Researcher: An arginine on a short helix marks this site, next to strands carrying tyrosines and isoleucines. The target is an archaeal PRC-barrel domain-containing protein, and the design is a 91-residue minibinder.

Target: MVKYAIARQLAGKRIITTDGEELGRIVDLYINDVNGKIERVLIEPNPDSSLAERAEKEGAGLITLPYSSVLDVKDVMVVDRRELATA

Starting binder: QRRLRRIRALEKKKVSSAEELIAELEKLVESADSDGLAVEYEIENLDESIADEIDDAAAAIMERHPDKSGVLDVDIEENRVIQYAGLEENQ

Structure prediction before any mutation:
Amino acid sequence: MVKYAIARQLAGKRIITTDGEELGRIVDLYINDVNGKIERVLIEPNPDSSLAERAEKEGAGLITLPYSSVLDVKDVMVVDRRELATA
Amino acid sequence: QRRLRRIRALEKKKVSSAEELIAELEKLVESADSDGLAVEYEIENLDESIADEIDDAAAAIMERHPDKSGVLDVDIEENRVIQYAGLEENQ
């Protein structure tokens, strides 16, 4: 799980699943402004990804995932395939 | 447009410079514990150069506090910086 994030540096990072599928790119974070925890990530989906089609929709062609599904952030953001919202 | 936030009073502070803000950010990170903290800073004349300076300083703060977690959100259009800080949740 990402421990300290700089929102402007995360923008545009590619999001890859644990099995290598590119879901899209991060565009924003939803944060609990009481305790500082990141609750969700807002994603511009990869149109070629069928897994991205299964994620929760956020409007304007965007999807969202719980931040708990993010396992690691390096050059890319890695999410757990099993944590996608619905099938 | 779409935001997932809880409605709570945020502590708000006004700072007059990037230097003042960076000092405040490190103090906030140092003081954060398992309950977490969120502080909103208003800073006038925020531009991309100043925002880059703040981002760089936050990365350095992160390196000095590996036991902490949080998010720095710099919004140039709103002249606003929000620092969310707490302890790292590990597993």

Modeller: That arginine is target R8, which forms salt bridges with binder D52 and D55. Binder residues 70 to 72 pair with the target backbone between K3 and A7. All structures and binding effects here are a model's informed guesses, not measurements.

Researcher: What does D55->E/S69->Q do?

Modeller: It is predicted to be advantageous and becomes the parent. On the binder's second helix, the longer E55 keeps target I6 and the R8 salt bridge, adding a hydrogen bond to Q9. Strand residue Q69 reaches beyond target K3 to G36 and K37. Extra reach may help at either position, although the pose shifts and binder A51 loses its backbone hydrogen bond to target R8.

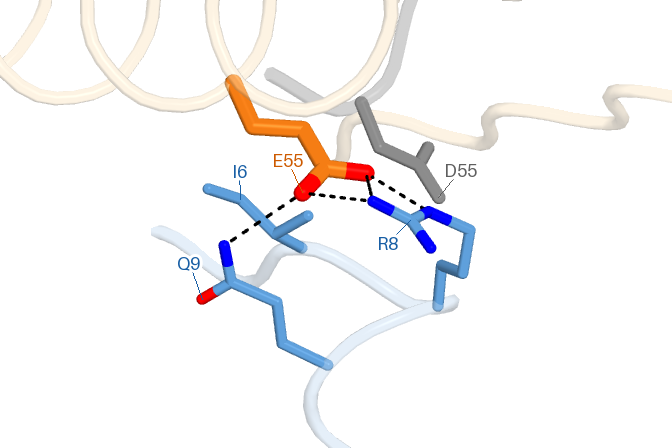
D55->E near target I6, R8 and Q9, with the old side chain gray, the new one orange and target residues blue. The close-ups each come from a single predicted structure, whose polar contacts are dashed; the text goes by what most predictions agree on, which may be fewer bonds.

Researcher: And R5->T/S34->L/G70->M?

Modeller: That mutant is predicted to be severely damaging, leaving no reliable pose. In the parent, binder R5 touches target D33, S34 grazes N35, and G70 pairs with the backbone of K3 and A5. Methionine might crowd that pairing.

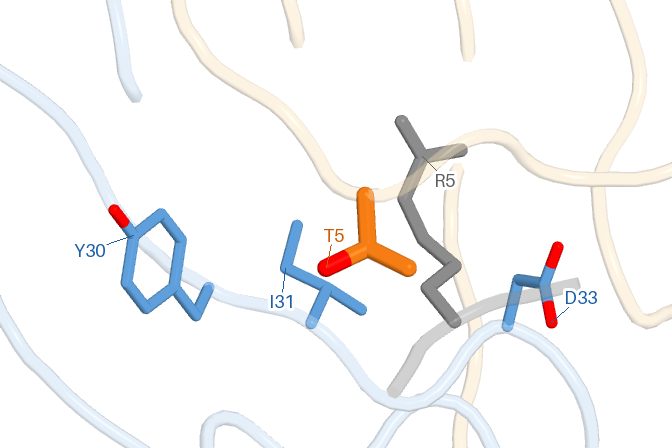
R5->T laid onto the parent's pose, near target Y30, I31 and D33.

Researcher: How about R6->D/E55->K/G86->S?

Modeller: It is predicted to destabilize the complex greatly. No dependable pose emerges, but binder R6 and G86 have little target contact to lose. I suspect K55, which puts a positive charge where glutamate pairs with target R8.

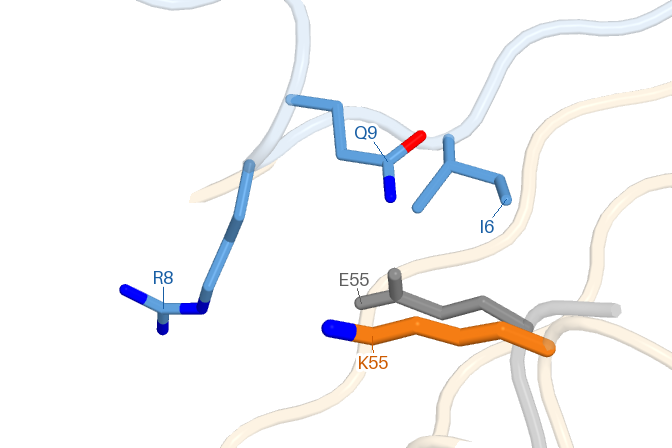
E55->K beside target I6, R8 and Q9.

Researcher: What of R2->Y/Q83->N?

Modeller: It is predicted to be tolerated, with no real change, so the parent stays. Binder Y2, in the N-terminal loop, only brushes target Y30, while the shorter amide of N83 preserves the hydrogen bond to target Y4.

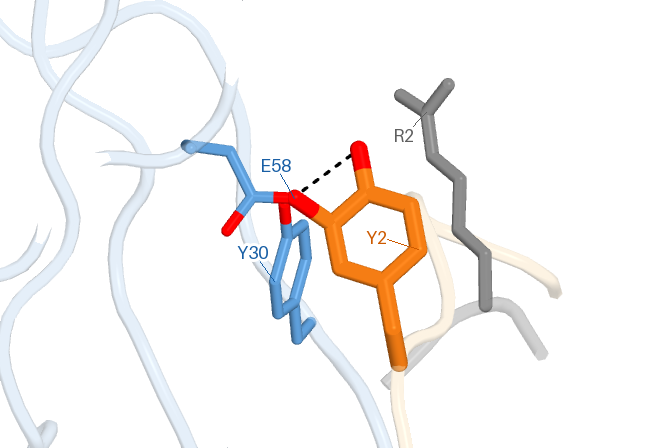
R2->Y near target Y30 and E58, with the old binder laid onto the new pose.

Researcher: And R2->Y/A58->M/D73->W?

Modeller: This is predicted to be damaging, and its placement is uncertain. Since Y2 is tolerated in the previous mutant, suspicion falls on the added bulk at binder 58, against target Y4, or at 73, beside target A7.

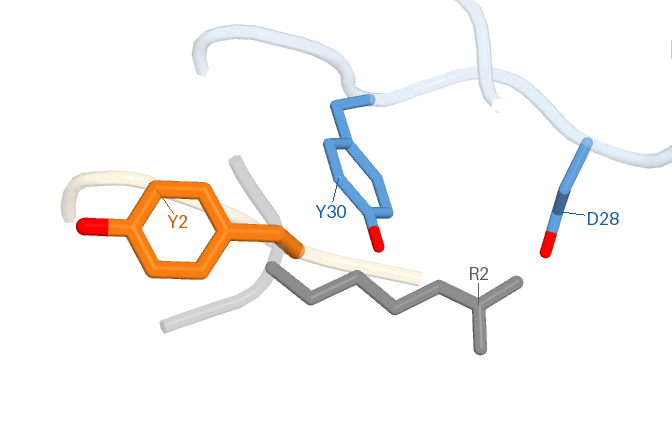
R2->Y near target D28 and Y30.

Researcher: What happens with G36->A/E88->D?

Modeller: The pair is predicted to stabilize the complex and is carried forward. Binder loop residue A36 keeps its backbone bond with target V34 and now touches N35, while D88 retains the salt bridge to K3. Binder R3 and V71 also gain target Y30 and L29, respectively, so the benefit may be partly indirect.

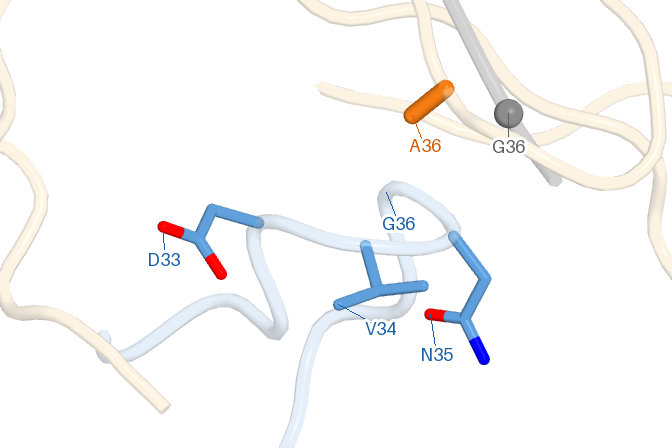
G36->A beside target D33, V34, N35 and G36.

Researcher: And R5->N/V39->L/A59->L?

Modeller: This is predicted to be advantageous, giving a new parent. Binder residue 5, by now salt-bridged to target D28, trades that bridge for side-chain and backbone hydrogen bonds. Helix residue L59 settles against target Y4 and I6, which alanine hardly reaches, plausibly burying more hydrophobic surface. Binder L39 makes no steady target contact.

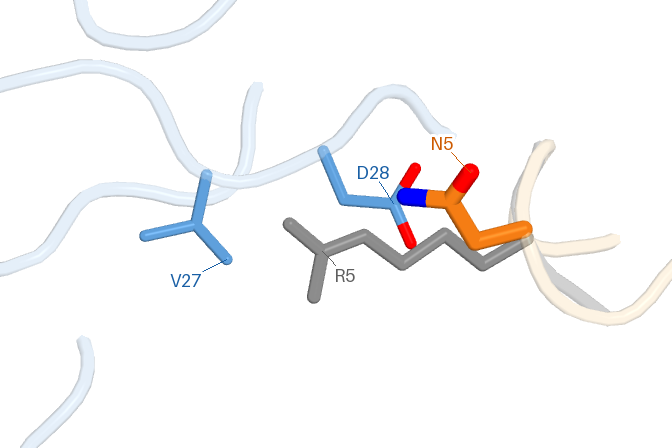
R5->N beside target V27 and D28.

Researcher: What about Q1->L/R2->F/Q69->T?

Modeller: It is predicted to be highly damaging. The binder's N-terminus lets go: residue 1 leaves target Y30 and E39, residue 2 loses the I31 backbone pairing and D33 salt bridge, and L4 leaves L29. Binder T69 holds target K3 but not G36 or K37. Any of these losses could matter.

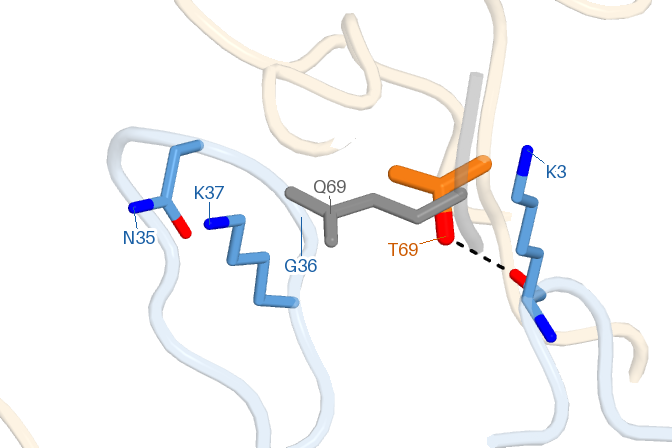
Q69->T near target K3, N35, G36 and K37.

Researcher: And R2->L/G70->L/I76->W?

Modeller: The mutant is predicted to destabilize the complex severely and cannot be placed with confidence. Binder L2 cannot form a salt bridge with target D33, W76 adds bulk beside target R8, and leucine may obstruct the strand pairing at G70.

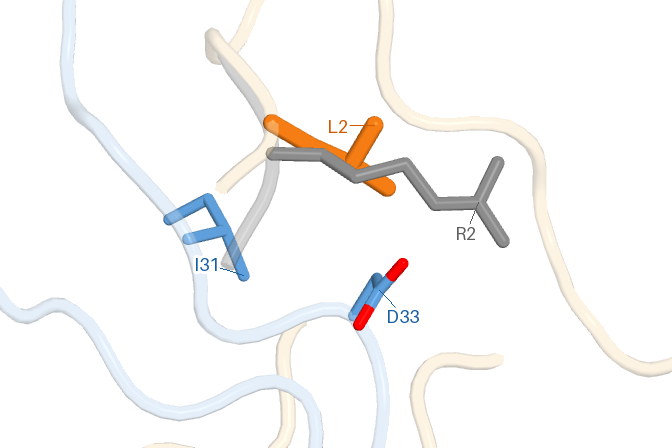
R2->L near target I31 and D33.

Researcher: How does I82->Q/Y84->L fare?

Modeller: It is predicted to be very damaging, with no trustworthy pose. Binder Y84 normally rests against target I31 and D33. Its strand neighbour I82 has no steady target contact, so a polar residue there might instead disturb the binder's fold.

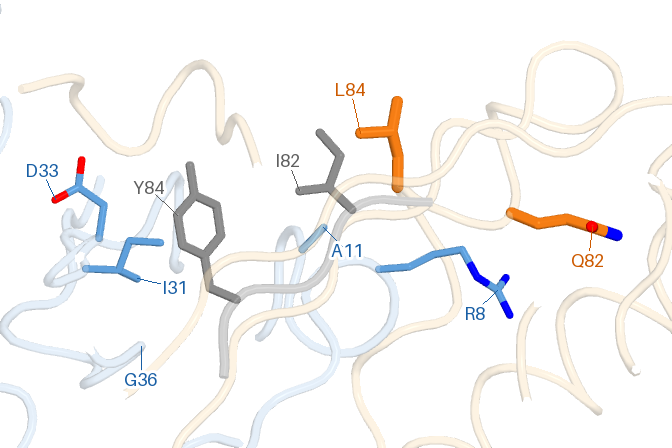
Y84->L/I82->Q laid onto the parent's pose, near target R8, A11, I31, D33 and G36.

Researcher: And Q1->S/I76->P?

Modeller: That is predicted to be damaging. Binder S1 hydrogen-bonds to target E39 but gives up Y30, and binder L4 loses side-chain contact with target L29. P76 still touches target R8, though proline may constrain its loop awkwardly.

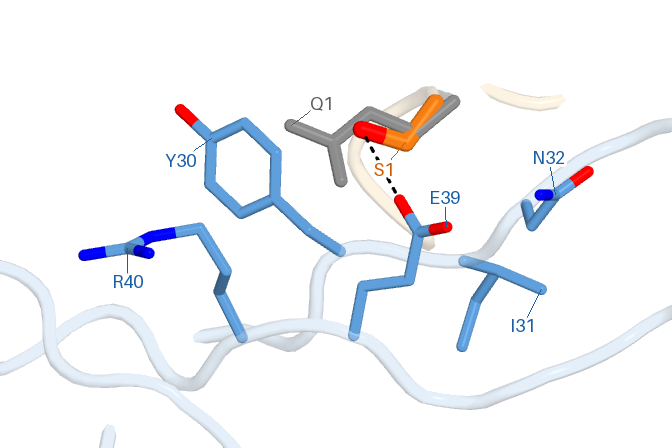
Q1->S near target Y30, E39 and R40.

Researcher: What does L59->F/I76->W/Y84->M do?

Modeller: It is predicted to destabilize the complex greatly, and the binding mode is unresolved. All three binder positions touch the target: 59 at Y4 and I6, 76 at R8, and 84 at I31 and D33. The new aromatic rings may be too large.

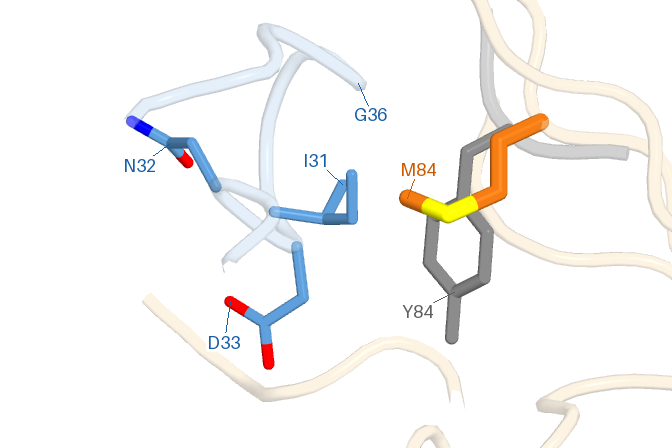
Y84->M near target I31, D33 and G36.

Researcher: And R3->M/A51->D/L72->F?

Modeller: This is predicted to be severely damaging, without a credible pose. Binder M3 cannot keep arginine's salt bridge to target D28, and F72 enlarges a strand residue fitted against target Y4 and I6. An acid at binder 51, near target R8, does not appear to compensate.

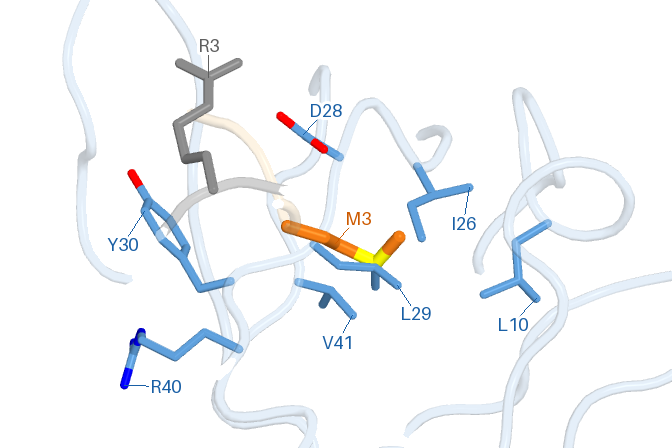
R3->M laid onto the parent's pose, near target D28, L29 and Y30.

Researcher: What about Q1->M/A36->Q/L87->K?

Modeller: It is predicted to destabilize the complex. Binder M1 moves to a patch including target A7, V27 and L29, while binder R2 loses target I31 and D33. Q36 gives up target V34 and N35, and K87 holds nothing steadily. The new hydrophobic contacts seem a poor exchange for those backbone bonds.

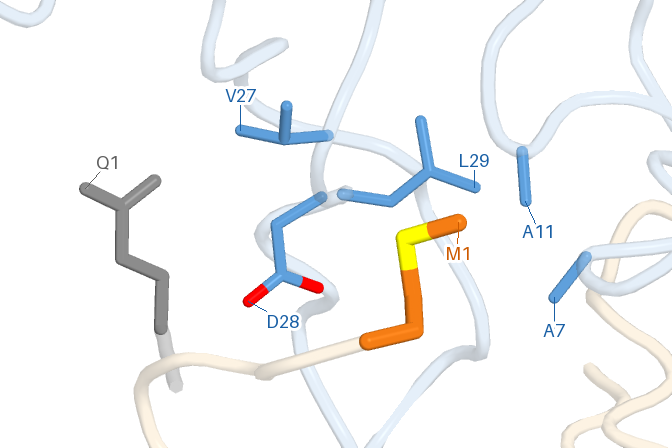
Q1->M near target A7, V27 and L29, with the old binder laid onto the new pose.

Researcher: And Q1->S/D35->R/A38->G?

Modeller: This combination is predicted to be advantageous and becomes the parent. Binder S1 now keeps target Y30 while hydrogen-bonding to E39, and binder L4 gains target A7, I31 and a backbone bond to D28. R35 and G38 scarcely engage the target. Since S1 also appears in a damaging mutant, its context probably matters.

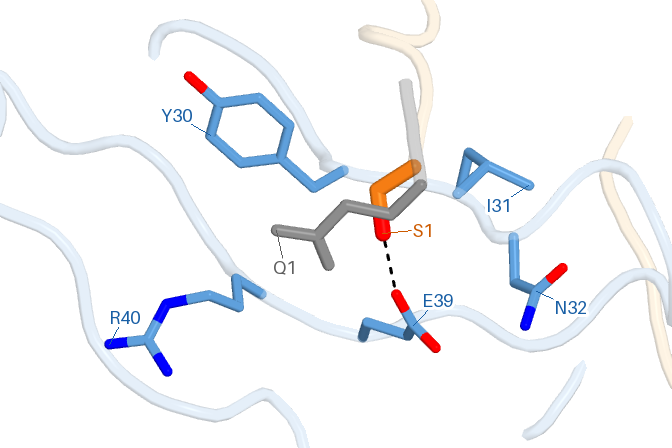
Q1->S beside target Y30, I31 and E39.

Researcher: How about E55->L/D73->N/Q83->A?

Modeller: It is predicted to be highly damaging. Binder L55 stays against target I6 but forfeits the R8 salt bridge and Q9 hydrogen bond, and A83 loses its hydrogen bond to target Y4. New bonds from binder N73 to the backbone of target Q9 and L10 apparently cannot make up the difference.

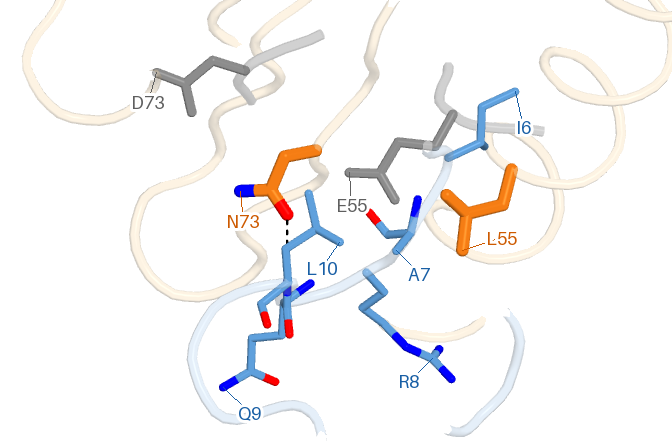
E55->L/D73->N near target I6, A7, R8, Q9 and L10.

Researcher: And K12->V/S31->A?

Modeller: The pair is predicted to be damaging. Neither binder position steadily touches the target, so direct contacts do not explain it, although binder L4 loses target A7 and D28.

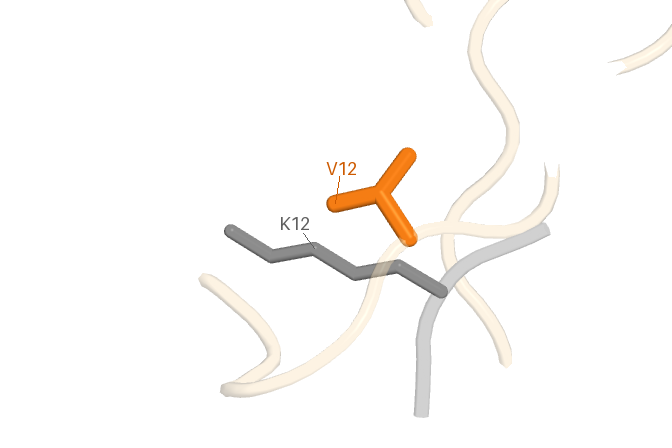
K12->V with the old binder laid onto the new pose and no target residue close enough to draw.

Researcher: What of R2->V/Y84->L?

Modeller: It is predicted to be tolerated, a neutral change that is not kept. Binder V2 preserves the backbone pairing with target I31, suggesting that arginine is dispensable here. Binder L84 still touches target D33 and adds G36. That points to Q82 in the earlier L84 mutant, though the parents differ.

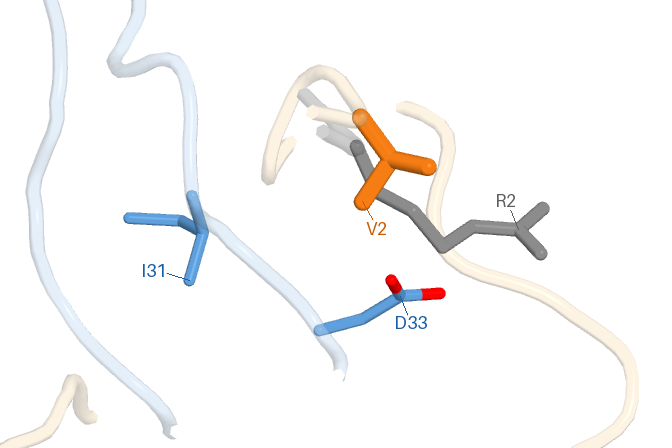
R2->V beside target I31 and D33.

Researcher: And A51->E/L72->M?

Modeller: It is predicted to destabilize the complex severely, leaving the pose in doubt. Methionine may fit target Y4 and I6 less well than binder L72 does. However, both mutants at 72 also put an acid at 51, near target R8, so the causes cannot be separated.

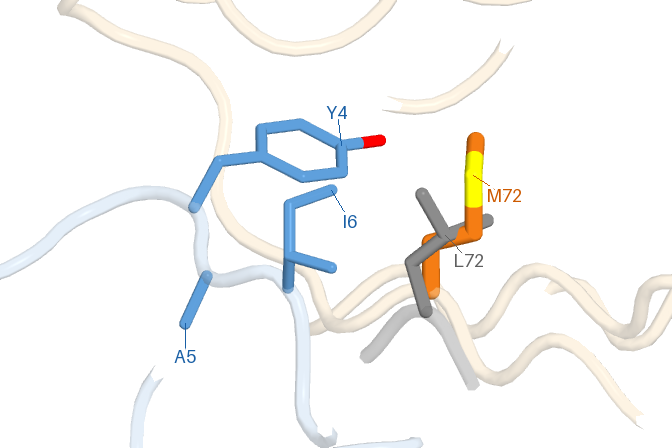
L72->M beside target Y4, A5 and I6.

Researcher: Which design comes out best?

Modeller: The one carrying Q1->S/R5->N/D35->R/G36->A/A38->G/V39->L/D55->E/A59->L/S69->Q/E88->D. It is predicted to be far better than the start, with a confidently modelled interface.

Final binder: SRRLNRIRALEKKKVSSAEELIAELEKLVESADSRALGLEYEIENLDESIADEIEDAALAIMERHPDKQGVLDVDIEENRVIQYAGLDENQ

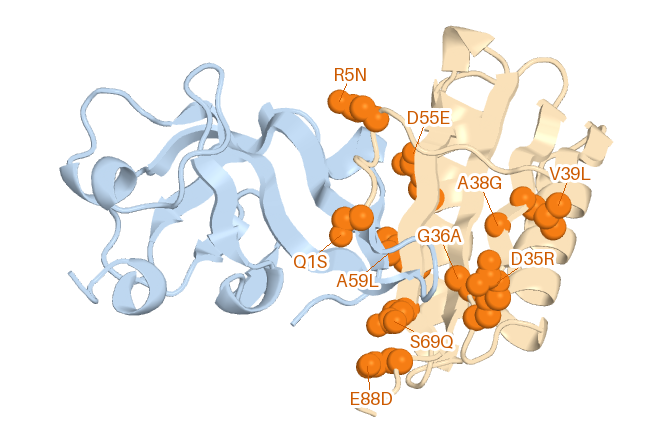
The final complex, with the target pale blue, the binder pale orange and side chains that differ from the start as orange spheres.

Researcher: So what does this target want from a binder?

Modeller: The predictions favor backbone pairing in two places: binder G70 and L72 along target K3 to A7, and the binder's N-terminus along target D28 to I31, supported by S1, R3, L4 and N5. They favor acids at binder 52 and 55 for target R8, and at 88 for target K3. Target Y4 and I6 suit hydrophobic partners such as binder A58, L59, M62 and L72, with an amide at 83 bonding to the tyrosine. Binder Q69 and A36 cover the target loop around N35.

Mutations always come in groups here, so individual blame is inferred. Still, the predictions argue against lysine or leucine at binder 55, bulk at 70, tryptophan at 76, replacing L72 while adding an acid at 51, and changes that loosen the N-terminal pairing.